The target is cytochrome c oxidase assembly factor 6 homolog, from Endopterygota.

Target sequence: MKDFPDKHSRTACWDARDKYWECLDKYAPNFNRNNQSEKEPKECVELRKLFEKQCPSTWVKHFDRKRTYELFKIRMEKGFDPLEEQKNKGKM

Starting nanobody, with both chains numbered sequentially: EVQLLESGGGEVQPGGSLRLSCAASGFTFSDEYMSWYRQAPGKQREWVSIIADEDNILYAESVKGRFTISRDNAKNTLYLQMSSLRAEDTAVYYCARIDLDKWNGVGRSGLDYWGQGTLVTVKP

All structures and outcomes here are computed predictions, untested by experiment.

Problem. In the binder's CDR2, Leu58 rests against target Lys73 and Glu77, while Asp101 in CDR3 forms salt bridges with target Lys61 and Arg65. What does L58E+D101S do?

Solution. It is expected to reduce affinity, so the starting nanobody remains the working design. No reliable binding pose emerges. Lost packing or lost charge pairing could be responsible, and this mutant cannot separate them.

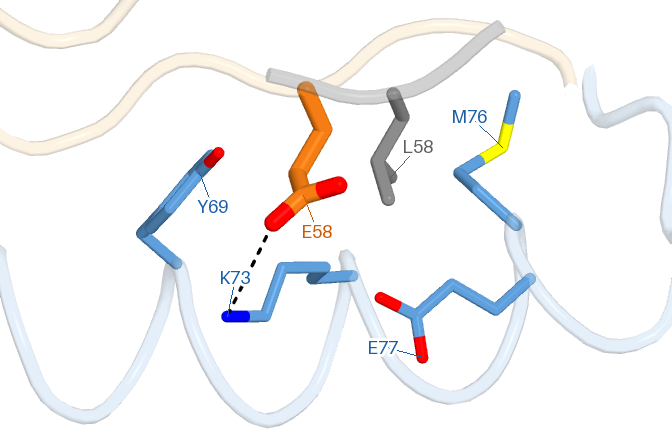
L58E is shown near target Tyr69, Lys73, Met76 and Glu77, with the old side chain gray, the new one orange and the target blue. Dashes in these pictures mark polar contacts in a single prediction; the text follows the consensus of the predictions, so the two can differ.

Problem. In CDR1, Asp31 makes a backbone hydrogen bond with target Arg65, and Tyr33 lies against target Tyr69. How does D31F+Y33G+L58I fare, which also reshapes binder Leu58?

Solution. These replacements are expected to hurt. The binder's placement becomes uncertain, plausibly in part because glycine removes an entire aromatic ring from the interface.

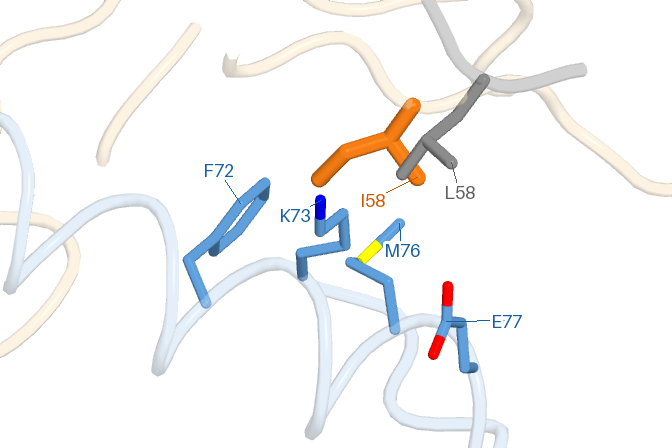
L58I is shown with target Phe72, Lys73, Met76 and Glu77.

Problem. Y33F+D101S removes the hydroxyl from the ring touching target Tyr69, and the charge paired with target Lys61 and Arg65. What follows?

Solution. The pair is expected to enhance affinity and enters the working design. The binder shifts, and its Phe33 packs against Arg65, Thr68, Tyr69 and Phe72 along a target helix, while its Ser101 only grazes a target loop. Binder Ser30 and Ile57 gain backbone hydrogen bonds, though Glu32 loses its salt bridge. Broader packing of the less polar ring may outweigh the lost charge pairs, but neither replacement is tested alone.

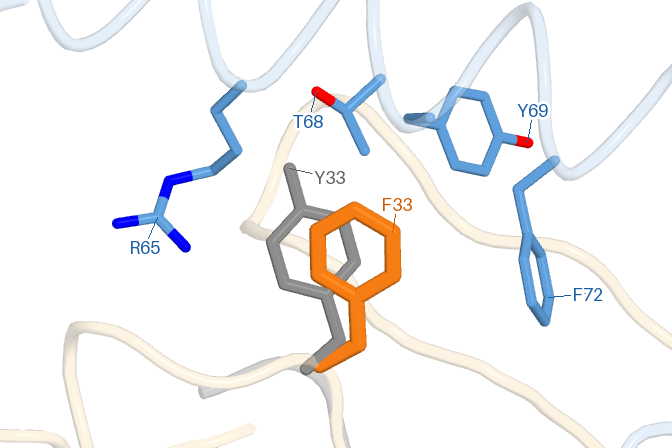
Y33F is shown with target Arg65, Thr68, Tyr69 and Phe72, the old binder laid onto the new pose.

Problem. F33I+N56E+S109K changes that ring, CDR2's Asn56 on target Tyr69, and CDR3's Ser109, which brushes target Phe80 and Pro82. Which way does the prediction move?

Solution. Affinity is expected to be greatly reduced, and no dependable pose is found. Isoleucine may cover the helix less well than a flat ring, and glutamate may sit poorly near target Glu70.

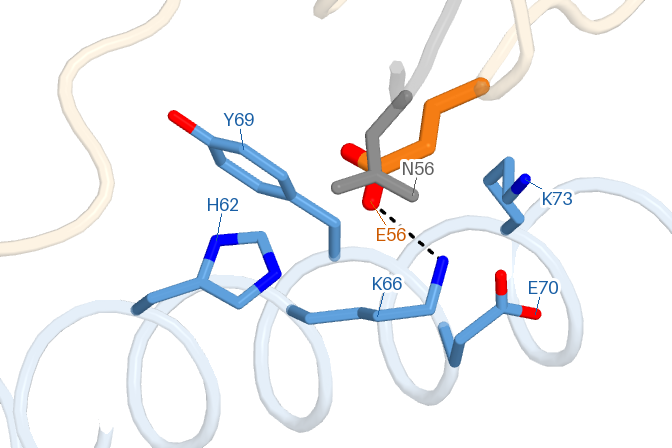
N56E appears with target His62, Lys66, Tyr69, Glu70 and Lys73.

Problem. Binder Asn56 touches target Tyr69, binder Leu58 touches target Lys73 and Met76, and CDR3's Tyr113 has no stable partner. What about N56T+L58K+Y113W?

Solution. This mutant is expected to hurt badly. Its contacts cannot be read with confidence, but a lysine next to target Lys73 could exchange hydrophobic packing for repulsion.

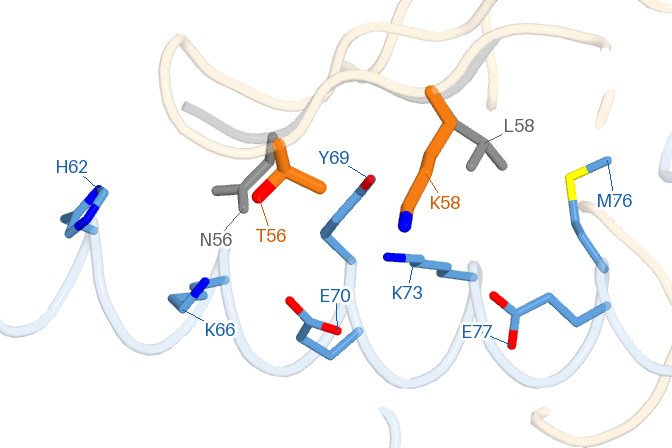
L58K+N56T is laid onto the earlier pose, with target residues including Lys66, Tyr69, Lys73 and Met76.

Problem. A52G+Y113E strips the methyl group from CDR2's Ala52, which meets target Tyr69, and makes the binder's unengaged position 113 acidic. What is the effect?

Solution. The change is expected to reduce affinity and leaves the pose unresolved. Glycine might both remove a small packing surface and loosen the loop.

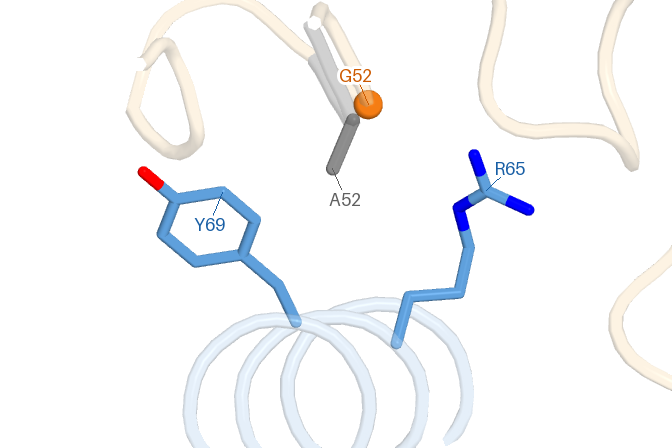
A52G is drawn beside target Arg65 and Tyr69.

Problem. Ser30 in CDR1 shares a backbone hydrogen bond with target Arg65, and binder Asn56 still leans on target Tyr69. How does S30Y+N56T compare?

Solution. It is expected to hurt, with no trustworthy pose to inspect. Both mutants containing N56T fare poorly, hinting that a branched side chain is unwelcome there, though each carries other replacements.

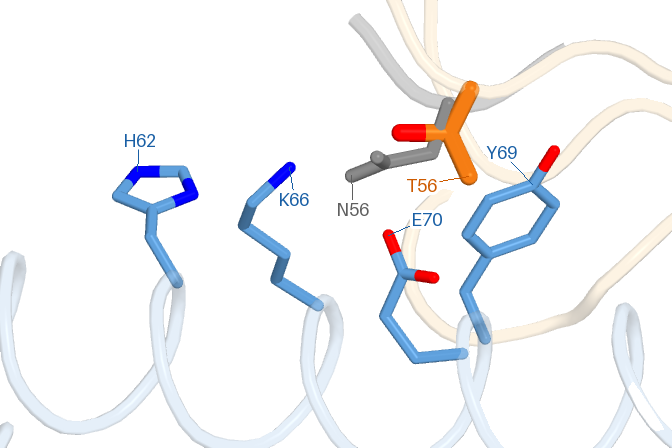
N56T is shown among target His62, Lys66, Tyr69 and Glu70.

Problem. In CDR3, Leu100 packs against target Asn34 and Phe72 and has a backbone hydrogen bond with target Asn32, while binder Asp112 makes no lasting contact. What comes of L100R+D112N?

Solution. Reduced affinity is expected. Binder Arg100 keeps the backbone bond but packs against target Thr68 instead. The pose shifts, and binder Ser30 and Trp103 lose backbone hydrogen bonds. A long, charged side chain probably fits this partly hydrophobic spot poorly.

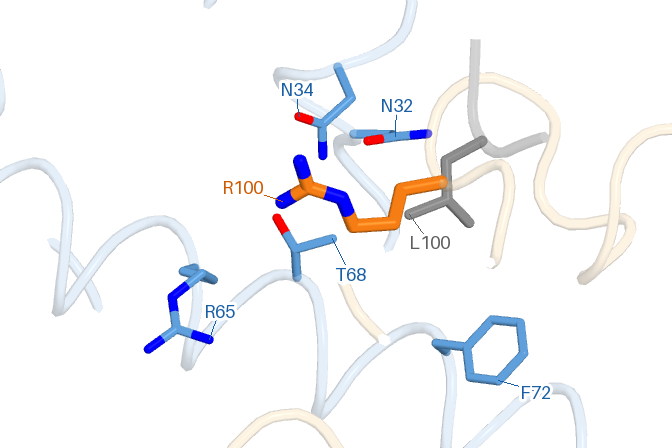
L100R appears with target Asn32, Asn34, Arg65, Thr68 and Phe72.

Problem. Binder Ile57 has a backbone hydrogen bond with target Tyr69, its neighbor Leu58 covers target Lys73 and Met76, and CDR3's Leu111 meets target Leu83. What does I57M+L58V+L111Y bring?

Solution. The trio is expected to hurt. Methionine keeps the backbone bond and tyrosine reaches target Phe72 and Pro82, but valine misses Met76 and binder Leu100 leaves Phe72. Valine may simply be too short.

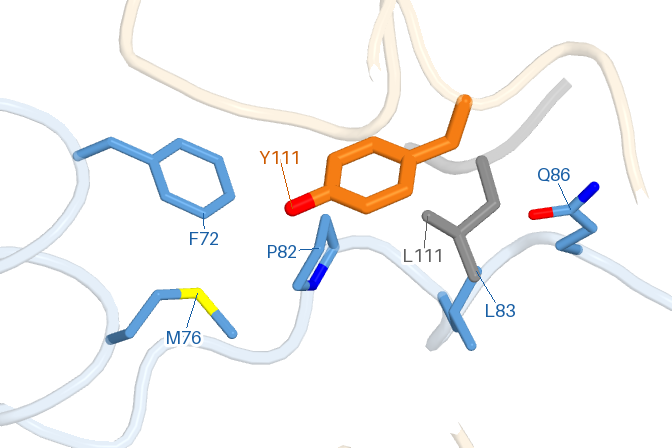
L111Y is drawn with target Phe72, Met76, Pro82, Leu83 and Gln86.

Problem. L100D+S101K puts opposite charges in CDR3, where Leu100 contacts target Asn32, Asn34 and Phe72, and Ser101 skims the target's asparagine-rich loop. What is the result?

Solution. This pair is expected to reduce affinity, and the binder finds no convincing position. Charges of either sign at binder position 100 have now accompanied a setback, suggesting a preference for nonpolar side chains.

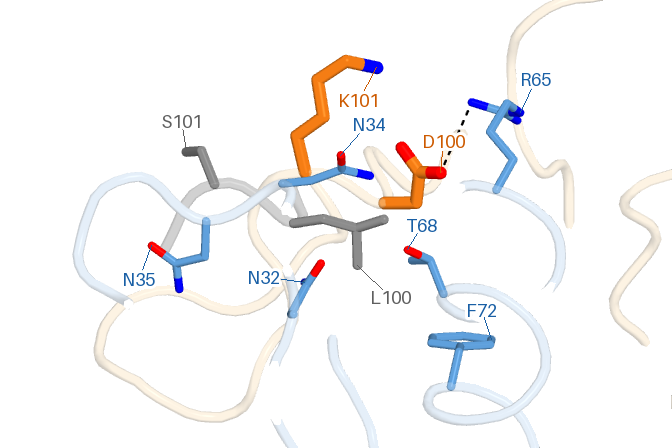
L100D+S101K is shown with target residues including Asn32, Asn34, Asn35 and Phe72.

Problem. Lys102 in CDR3 scarcely reaches target Asn35, and binder Tyr113 has no regular contact. Does K102R+Y113W matter?

Solution. Affinity is expected to stay about the same, and the working design stands. Arginine only brushes target Asn32, tryptophan finds no partner, and binder Ser30 loses its backbone bond. Both replaced positions seem peripheral.

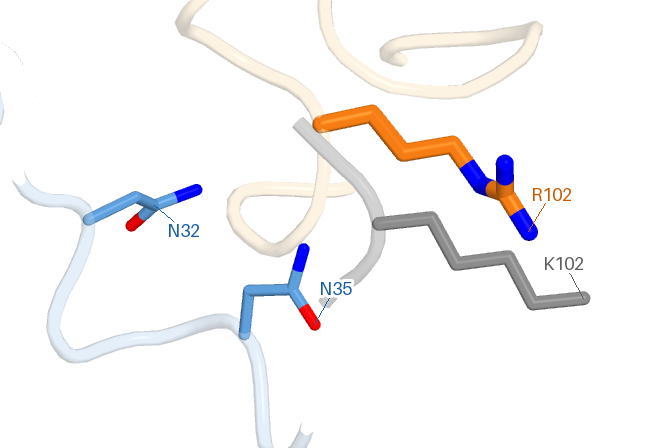
K102R appears beside target Asn32 and Asn35.

Problem. Binder Asp31 has a backbone hydrogen bond with target Arg65, and binder Ser109 grazes target Phe80 and Pro82. What happens with D31T+S109T?

Solution. It is expected to neither help nor hurt, and is not kept. Binder Thr109 settles against Phe80 and Pro82, but binder positions 30 and 31 lose their bonds to Arg65. Gain and loss may cancel.

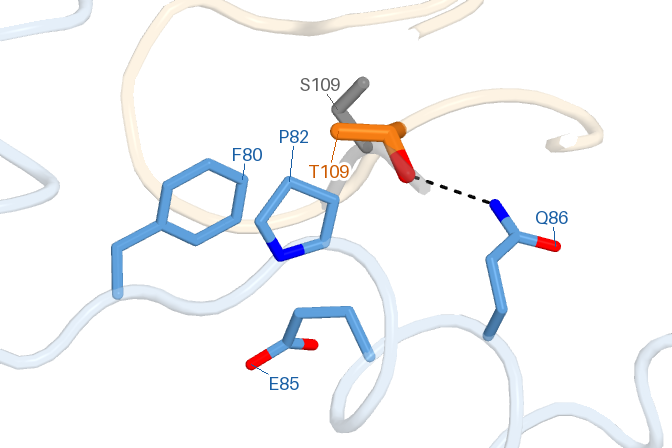
S109T is drawn with target Phe80, Pro82, Glu85 and Gln86.

Problem. In CDR3, Ser101 lightly touches target Asn34, Asn35 and Gln36, while binder Gly110 has no consistent contact. Where does S101G+G110D lead?

Solution. Little change in affinity is expected, so the working design stays. The new glycine skims the same loop and the aspartate finds no partner. The pose shifts, taking binder Ile98 and Leu100 off target Phe72; the contacts do not explain why this costs so little.

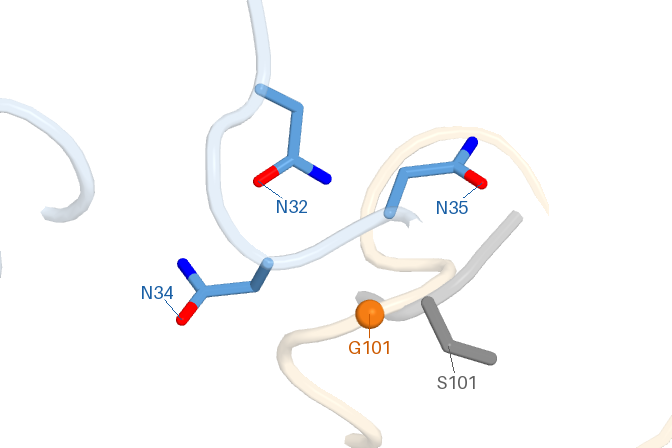
S101G is shown near target Asn32, Asn34 and Asn35.

Problem. E32D+I57T+L100I alters all three CDRs. Of the old residues, Glu32 hardly reaches target Arg65, Ile57 has a backbone bond with target Tyr69, and Leu100 contacts target Asn32, Asn34 and Phe72. How does it fare?

Solution. The combination is expected to help and becomes the working design. Binder Asp32 gains a backbone hydrogen bond with Arg65, both existing backbone bonds survive, and binder Ile100 packs against target Asn34 and Thr68. Framework Tyr37 also bonds to the backbone of target Leu83. A closer overall fit seems likely, with no single replacement earning the credit.

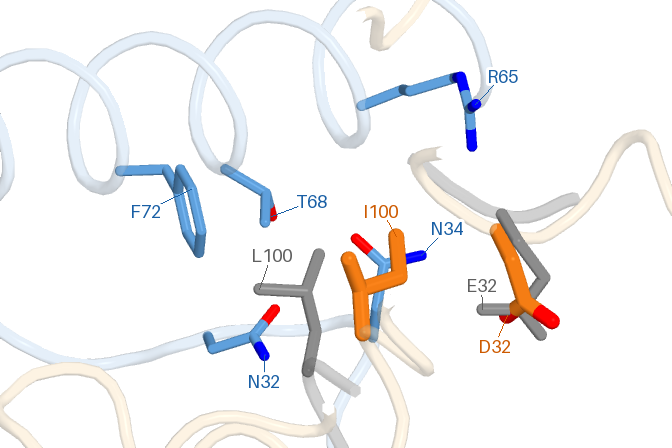
L100I+E32D appears with target Asn32, Asn34, Arg65, Thr68 and Phe72.

Problem. In CDR3, Gly105 has a backbone hydrogen bond with target Arg75, Val106 touches target Asn30, and Leu111 lies against target Pro82, Leu83 and Gln86. What should G105S+V106P+L111F do?

Solution. It is expected to enhance affinity, and all three replacements are carried forward. None holds a steady target contact in this model. Elsewhere, binder Leu58, Ser101 and Asn104 gain contacts with target Phe72, Asn34 and Asn30, respectively, while framework contacts with target Leu83 are lost. Replacing glycine and adding proline may stiffen CDR3 usefully, though the contacts alone do not settle it.

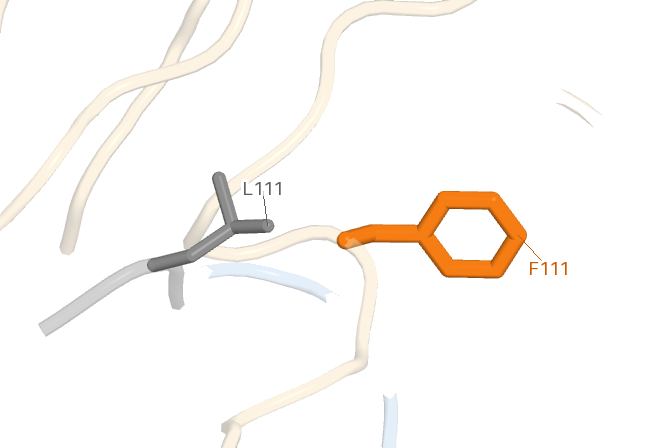
L111F is shown with the old binder laid onto the new pose and no target residue close enough to draw.

Problem. Neither Ser109 nor Asp112 in CDR3 now touches the target consistently. What does S109K+D112K change?

Solution. The lysines are expected to help and join the working design. Lys109 has no stable partner and Lys112 merely grazes target Gln86. However, binder Arg108 bonds to the backbone of target Asp81, binder Trp103 gains a backbone bond with target Arg75, and framework Arg45 returns to target Leu83. The benefit may be indirect, with a more positive loop suiting the target's acidic stretch from Asp81 to Glu85.

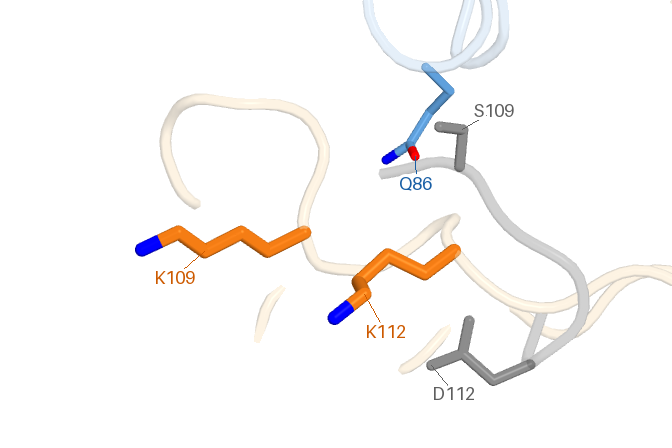
S109K+D112K is drawn with target Gln86, the old binder laid onto the new pose.

Problem. Binder Phe33 spans the target helix from Arg65 to Phe72, binder Asn56 hydrogen-bonds to target Lys66, and both Asn56 and its neighbor Thr57 contact target Tyr69. What about F33W+N56S+T57I?

Solution. This mutant is expected to reduce affinity sharply. Tryptophan no longer packs against Arg65, serine lacks the Lys66 bond, and binder Asp32 and Ala52 lose their backbone bonds with Arg65. Isoleucine preserves the backbone bond with Tyr69. The larger ring and shorter polar side chain may together unseat CDR1 and CDR2.

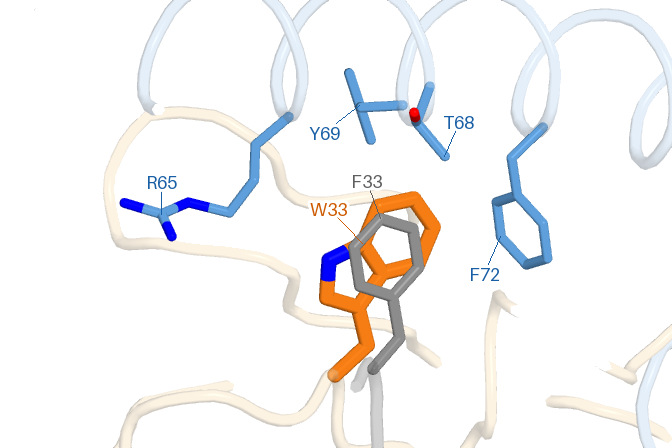
F33W appears with target Arg65, Thr68, Tyr69 and Phe72.

Problem. In CDR3, Gly107 brushes target Glu85 and Gln86. Neighboring Arg108 forms a salt bridge with Glu85, hydrogen-bonds with target Asp81 and Gln86, and lies across target Phe80 and Pro82. How does G107Y+R108W compare?

Solution. The aromatic pair is expected to hurt. Tyrosine finds no lasting contact, while tryptophan packs against target Phe72, Phe80 and Pro82 without arginine's polar bonds. Packing alone apparently cannot replace them.

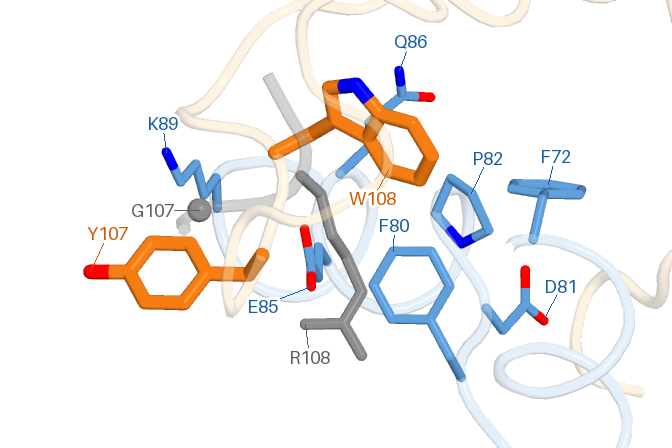
R108W+G107Y is shown with target residues including Phe72, Phe80, Asp81, Pro82 and Glu85.

Problem. Binder Asp32 and Thr57 make backbone hydrogen bonds with target Arg65 and Tyr69, respectively. What follows from D32S+T57K?

Solution. A large reduction in affinity is expected. Both bonds persist, binder Ile100 gains packing against target Thr68, and binder Arg108 loses packing against target Glu85, so the contacts hardly explain the size. Removing an acid and adding a base near a helix rich in arginine and lysine may be electrostatically costly.

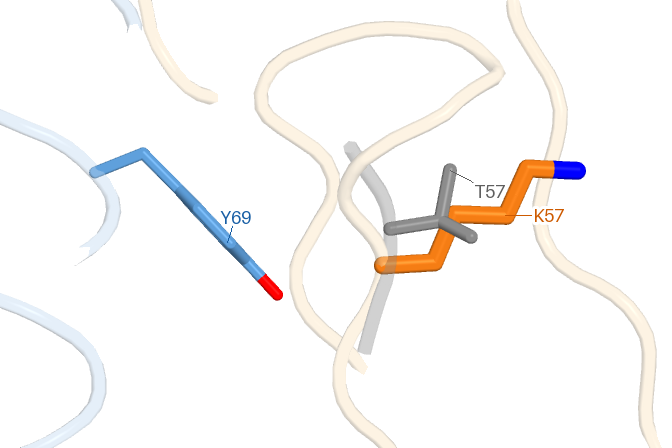
T57K is drawn beside target Tyr69.

The best design overall carries E32D+Y33F+I57T+L100I+D101S+G105S+V106P+S109K+L111F+D112K. Together these are expected to enhance affinity greatly over the start, with moderate confidence in the modelled interface.

Final sequence: EVQLLESGGGEVQPGGSLRLSCAASGFTFSDDFMSWYRQAPGKQREWVSIIADEDNTLYAESVKGRFTISRDNAKNTLYLQMSSLRAEDTAVYYCARIDISKWNSPGRKGFKYWGQGTLVTVKP

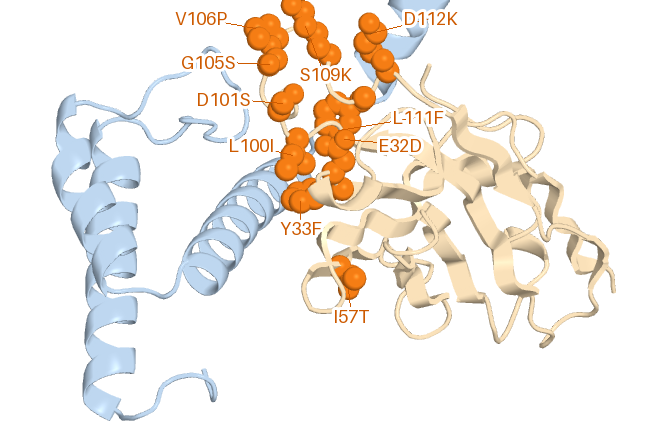
The whole final complex shows the target in pale blue and the binder in pale orange, with side chains that differ from the start as orange spheres.

The predictions favor a binder that covers the target helix from Arg65 to Met76 with well-sized hydrophobic side chains. On the binder, that means phenylalanine at 33, alanine at 52 and leucine at 58, supported by Trp47, Ile50, Ile98 and Trp103. Around target Arg65 and Lys66, they favor acidic and polar partners: binder Asp32, Asp53 and Asn56.

In CDR3, they favor nonpolar Ile100, small Ser101 and polar Asn104 against the target's asparagine-rich loop, followed in the binder by Ser105 and Pro106. Binder Arg108 serves target Asp81 and Glu85, with lysines nearby at 109 and 112. In the final model, binder Phe111 covers target Phe72, Phe80 and Pro82, while framework Tyr37, Arg45 and Trp114 meet target Leu83.

The predictions disfavor mutants that remove or enlarge the ring at binder position 33, replace Asn56 or Leu58, put a charge at 100, give up Arg108, or make 32 and 57 more positive. Because every mutant combines replacements, these preferences for single positions remain inferences.